Target, a fungal-type protein kinase domain-containing protein from Aspergillus brasiliensis (possibly a single domain of it): MAAQPVSVFARHVTLFSALTAIKPDSTVSPVSILWMNTCVAFFPLLSGFKIASKEVVWREDKELDCVALQVAMLEPAPESLHQNTVPSERLVFVVQCRSPEKDTPAEWKLAEDQLLAYCVGNTNGTRRTFAATAIGTRVKFWRYDRPTLTPLMEDDKTYDLLDGTASYEVEQCLNYIRENSWTGAQNGTDLS

Starting binder, a nanobody: QVQLQESGGGLVQAGGSLRLSCAGSGRTSSLYNMAWFRQAPGKEREFVSSIDLSDGETVYRDSVKGRFTIARDNAANAVYLQMNSLKPEDTAVYYCAANEPGDGFSYWGQGTQVTVSS

Co-folded model of the target and the binder:
Amino acid sequence: MAAQPVSVFARHVTLFSALTAIKPDSTVSPVSILWMNTCVAFFPLLSGFKIASKEVVWREDKELDCVALQVAMLEPAPESLHQNTVPSERLVFVVQCRSPEKDTPAEWKLAEDQLLAYCVGNTNGTRRTFAATAIGTRVKFWRYDRPTLTPLMEDDKTYDLLDGTASYEVEQCLNYIRENSWTGAQNGTDLS
Amino acid sequence: QVQLQESGGGLVQAGGSLRLSCAGSGRTSSLYNMAWFRQAPGKEREFVSSIDLSDGETVYRDSVKGRFTIARDNAANAVYLQMNSLKPEDTAVYYCAANEPGDGFSYWGQGTQVTVSS
């Protein structure tokens, strides 16, 4: 690198503020705030993306312990926007957020299984999408291609956003996901 | 509007087998997937397996692949979970779940206890 690359997580005041708000004893909320703002930054509305959050509760007696962020994309380059025509939509990226206390090997494995279940049970029977697990300040990227969930990046690696090299690699991965959103996604109803 | 009822749980020795059943009633024609989850005491509910009701495609968590088989009864909206080579770690309440297109798993049964003794 000619200059030490500074990721968006360090050079952009809003994302830096959201990242540094995550403390070891934080709930899921600061993690989801970071990732909502990250998704807004990388998947803008004016480029055809819609972002939603969904609280995910897997136990009836448990407080909220996971937030999922959904990035959907409308069909690119509609030749005309007709009032009676609804554009196709695909779920292109999912971020499953968990509190920093879950940053243990056992909890990372559980999070992988829960992400798989989320993709299986989600919008239009999603068949392909990009995904991420975000626990505290660490993130891991996935490719969902039903019925499998495989690491998107080499060597099953997690990335700590507090590390400048890792956060730069995360920024590059998010750029890749954005650039490959439509072709990297498929709904169950799109089979032909 | 959809009700799910599990059955077939019980006590079994390690290495043994059980077959769980989930019967759906109500407006079951709108369902897209049926799935099994499980929850051990003090732990989060975890995904076990699912089956796509339109094409029969199955999904399994890694720890049960090769030991568990999910299958649909062709004559009814019922699913089965054949559990072979059971381990004490499989001890949990097993829940049947289902979803409609565009929804996460929103229909849940009451659960059936599976206990695997060593």

The site centred on a helical stretch of the target that presented Leu116, Ala117, Val120 and Gly121, with Trp58, Arg127 and Arg146 on nearby loops. The nanobody met it with both its CDR loops and its framework. All structures and effects described here came from computation, and none was measured in the laboratory. Each variant was made from the running best, initially the starting binder, and compared with it.

The first mutation was Phe105 to Leu, in CDR3, where the ring had rested on target Val120 and Gly121. Predicted binding was greatly reduced. The variant could not be placed reliably on the target, so its contacts were unknown, but leucine may have covered this flat patch less well than a ring.

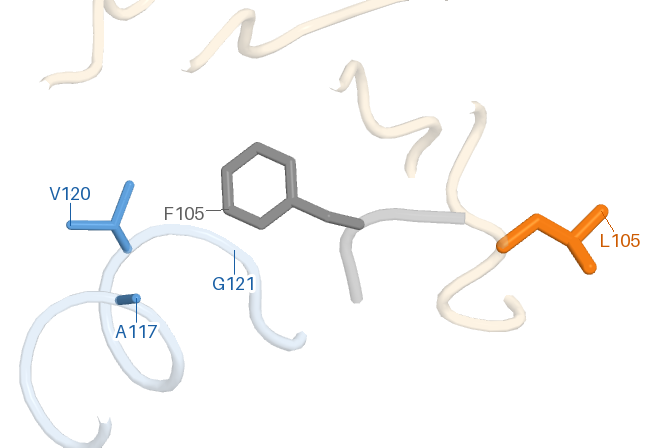
Phe105 to Leu, overlaid on the earlier pose near target Ala117, Val120 and Gly121, with the old side chain gray, the new one orange and target residues blue. Throughout, dashed lines are the polar contacts of just the one model drawn; the discussion ignores those that don't recur across predictions.

In CDR1, Asn33 to Glu replaced a residue that hydrogen-bonded to target Arg146 and the backbone of target Val120. This sharply reduced predicted binding, and no dependable pose emerged. Although an acid might seem suited to a nearby arginine, glutamate is longer and cannot donate a hydrogen bond to a backbone carbonyl.

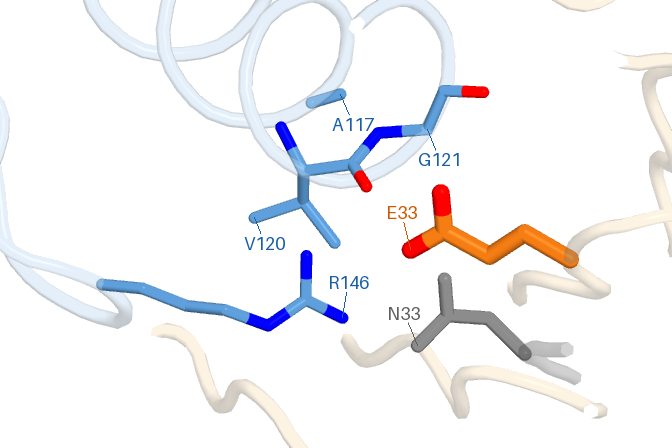
Asn33 to Glu, beside target Val120, Gly121 and Arg146.

Asn33 to Tyr was then paired with Asn99 to Thr in CDR3, altering the residues that bonded to the target backbone at Val120 and Gly121, respectively. Predicted binding fell steeply. With the binding mode uncertain, either the bulk of tyrosine or the shorter reach of threonine could have been responsible.

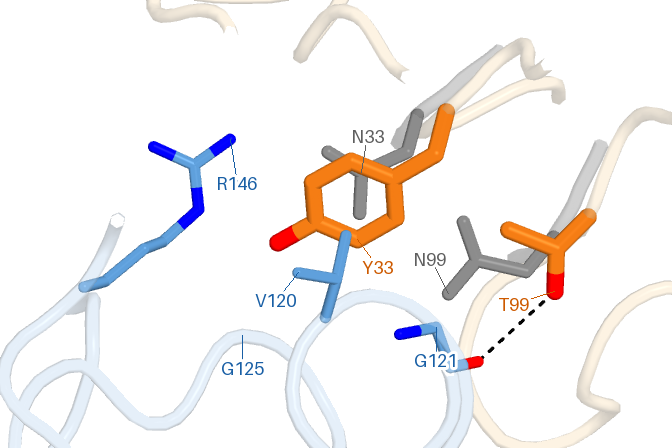
Asn33 to Tyr and Asn99 to Thr, with target Val120, Gly121 and Arg146.

Val59 to Leu enlarged a CDR2 side chain nestled against target Leu116, Val120 and Pro147. The result was a large reduction in predicted binding, without a trustworthy model of the complex. Valine probably fitted this hydrophobic patch closely enough that even a conservative change of shape was disruptive.

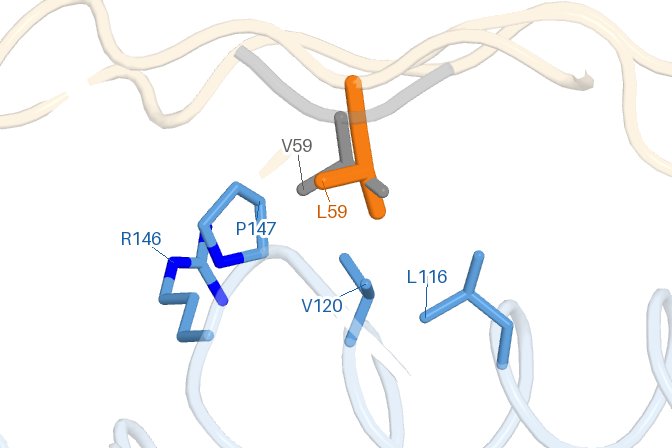
Val59 to Leu, among target Leu116, Val120 and Pro147.

The next variant combined Gly104 to Thr with Phe105 to Leu. The glycine had made a backbone-to-backbone hydrogen bond with target Gly121, beside the ring's contact. Predicted binding was again much reduced, and the pose was unresolved. Since the leucine alone had been damaging, little could be inferred about the threonine.

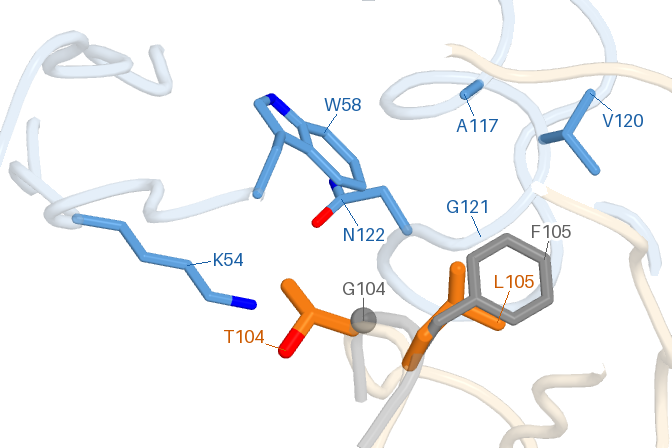
Gly104 to Thr and Phe105 to Leu, overlaid on the earlier pose near target Val120, Gly121 and Asn122.

Asn33 to Asp kept the size of the residue linking target Val120 and Arg146 while turning its amide into an acid. Predicted binding was reduced. No reliable pose was available, but the similar shapes suggested that the amide's hydrogen-bond donor, or its neutrality, mattered.

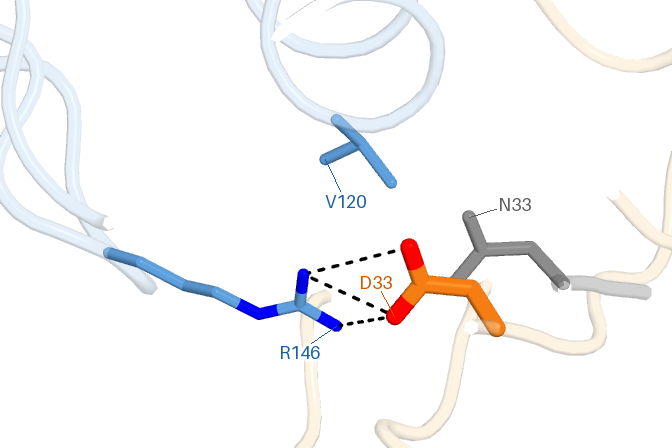
Asn33 to Asp, with target Val120 and Arg146.

Gly104 to Lys added a long, charged side chain where the binder's backbone met target Gly121. It reduced predicted binding severely and left the nanobody's placement in doubt. Such a close approach may depend on glycine's small size or its unusual backbone angles.

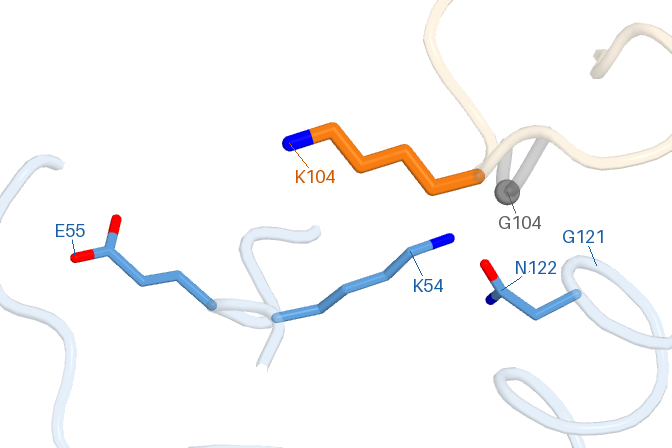
Gly104 to Lys, near target Lys54, Gly121 and Asn122.

With Asn33 to Met, a flexible, nonpolar chain replaced the hydrogen-bonding partner of target Val120 and Arg146. Predicted binding dropped far below that of the running best. The complex could not be modelled with confidence, though the loss was consistent with a need for the amide's polar bonds.

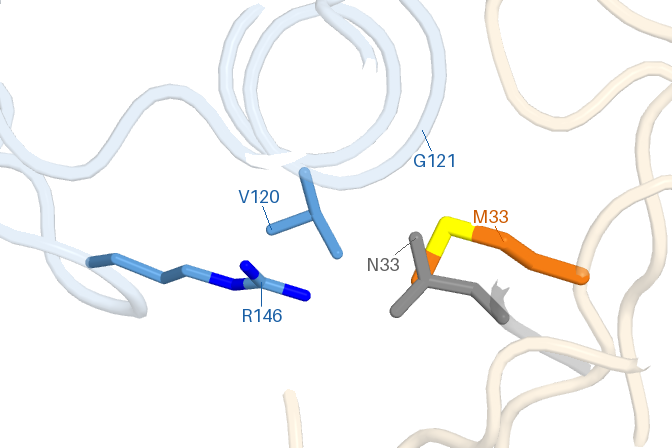
Asn33 to Met, beside target Val120, Gly121 and Arg146.

Next door in CDR1, Tyr32 to Leu exchanged a ring that lay against target Asn124. Predicted binding was greatly improved, and this variant became the running best. Leucine still touched Asn124, while in the binder's framework Glu44 gained contact with target Asp65, and Arg45 gained a backbone hydrogen bond with target Gln114. The smaller residue may have let the whole nanobody settle differently, since the local contact alone did not explain the gain.

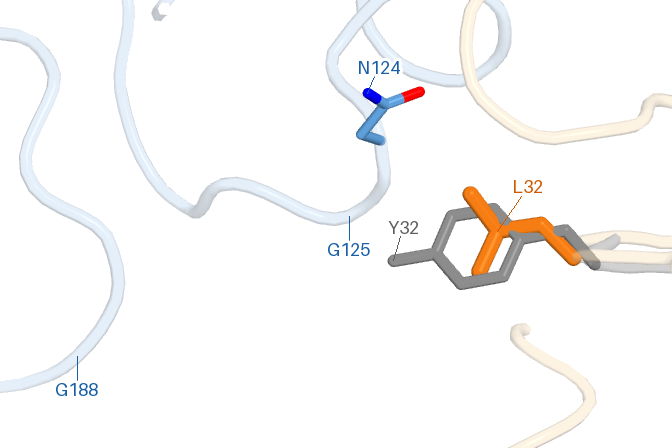
Tyr32 to Leu, with target Asn124 and Gly125.

On this Leu32 background, Asp52 to Tyr and Val59 to Ala were made together in CDR2. The aspartate had formed a salt bridge with target Arg146, and the valine had covered target Leu116, Val120 and Pro147. The pair reduced predicted binding. Tyr52 lay against Arg146 and hydrogen-bonded to it, Ala59 reached only Pro147, and contacts shifted elsewhere. Lost charge pairing, thinner hydrophobic packing or both could have accounted for the decline.

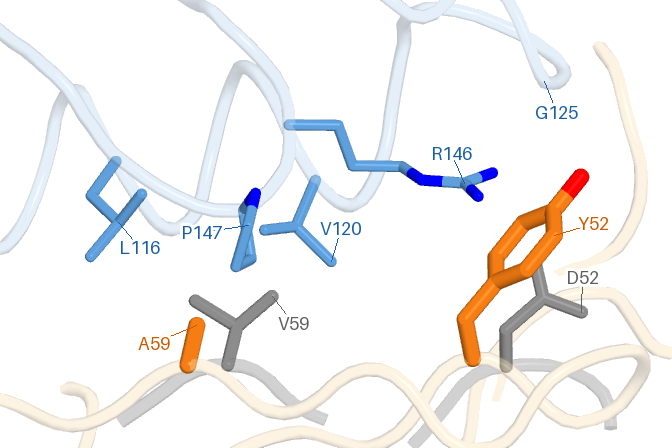
Asp52 to Tyr and Val59 to Ala, near target Leu116, Val120, Arg146 and Pro147.

Asp55 to Ala, in CDR2, came with Asn99 to Ala. In the running best, Asp55 paired with target Arg146, while Asn99 touched target Gly121 and bonded to its backbone. Predicted binding was strongly reduced. Ala55 made no lasting contact, Ala99 only grazed Gly121, and the framework contacts gained with Leu32 disappeared. Removing polar interactions was the likely cause, but the mutations' effects could not be separated.

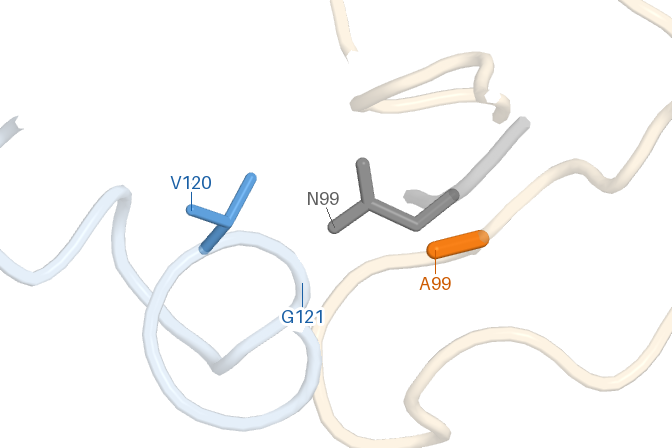
Asn99 to Ala, beside target Val120 and Gly121.

Leu32 to Glu was combined with Ser106 to Thr in CDR3. The leucine had leaned on target Asn124, whereas the serine had no persistent partner. Predicted binding improved, and both mutations were carried forward in the new running best. Glu32 hydrogen-bonded to the backbone of target Gly125, and binder Asp55 switched its salt bridge from target Arg146 to Arg127. Thr106 also lacked a steady contact, which made Glu32 the more plausible contributor, although neither was tested alone.

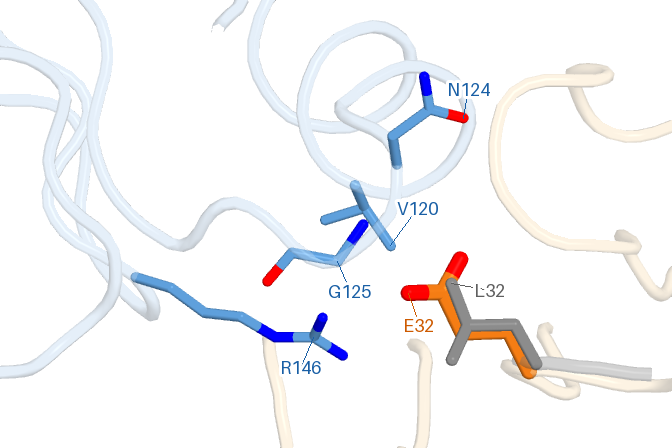
Leu32 to Glu, with target Asn124, Gly125 and Arg146.

Another variant joined Ser50 to Lys, in CDR2, with Gly104 to Asn. The serine had just brushed target Val120, and the glycine's backbone had bonded to target Gly121 and Asn122. A large reduction in predicted binding followed, with no convincing pose. Either larger side chain might have crowded the target helix.

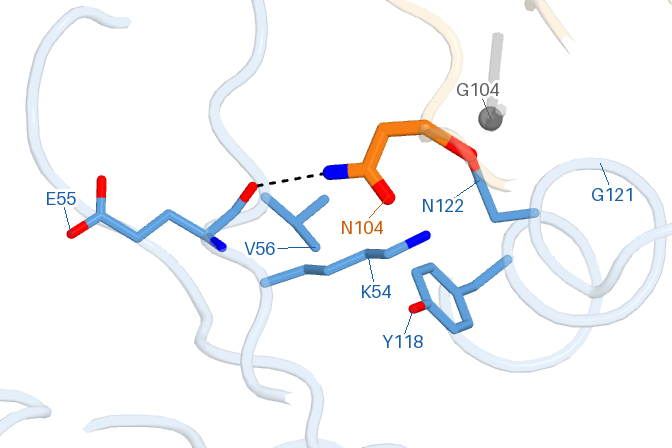
Gly104 to Asn, near target Lys54, Gly121 and Asn122.

Asn99 to Leu put a similarly sized hydrocarbon in place of the amide that touched and bonded to target Gly121. Predicted binding was heavily reduced. The new contacts could not be established, but leucine's side chain cannot hydrogen-bond, and packing alone was presumably insufficient.

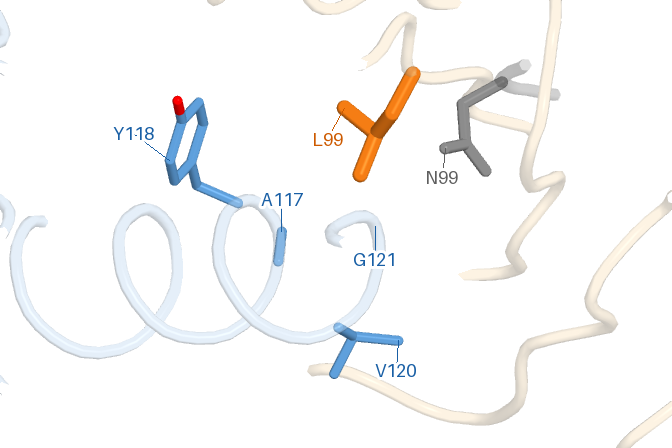
Asn99 to Leu, beside target Ala117, Val120 and Gly121.

Asn33 to Ser shortened the residue that now both packed against target Val120 and bonded to its backbone and to target Arg146. Predicted binding was greatly reduced, and the pose was uncertain. Serine is polar, but it was probably too short to link those partners.

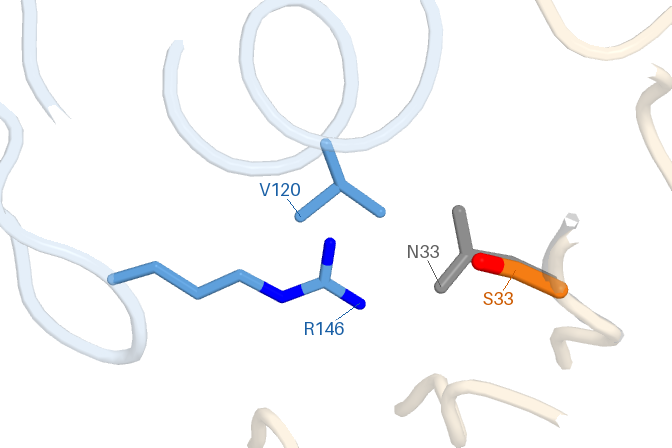
Asn33 to Ser, overlaid on the earlier pose with target Val120 and Arg146.

The best design overall differed from the start by Tyr32 to Glu and Ser106 to Thr. Its predicted binding was greatly improved over the starting binder's, and its interface was modelled with confidence.

Final sequence: QVQLQESGGGLVQAGGSLRLSCAGSGRTSSLENMAWFRQAPGKEREFVSSIDLSDGETVYRDSVKGRFTIARDNAANAVYLQMNSLKPEDTAVYYCAANEPGDGFTYWGQGTQVTVSS

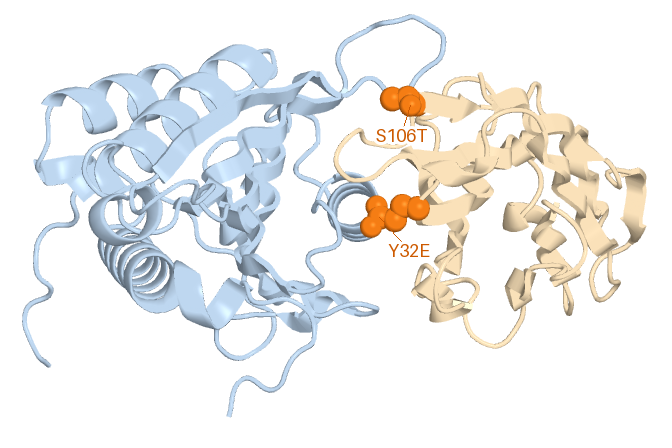
The final complex, with the target pale blue, the binder pale orange and the side chains of binder Glu32 and Thr106 as orange spheres.

The predictions favored a binder that fitted closely around target Val120 and Gly121. This meant amides at binder positions 33 and 99 to bond to the target backbone, glycine at 104 for a close approach, an aromatic ring at 105 and a compact valine at 59. Around this core, binder Asp52, Asp55 and Glu57 supplied negative charge for target Arg127 and Arg146. The framework was never mutated, but in the model its Phe37, Phe47 and Trp108 covered a patch formed by target Trp58, Leu116 and Ala117, while its Glu44, Arg61 and Asp62 paired with target Arg98, Asp113 and Lys109, respectively.

Binder position 32 offered room for change: leucine was preferred to tyrosine, and glutamate, together with Thr106, was preferred to leucine. The predictions argued against replacing the core asparagines, even with close relatives, and against reshaping Val59 or Phe105 or adding a side chain at Gly104. They also disfavored variants that removed a CDR2 acid, although each of those carried a second mutation.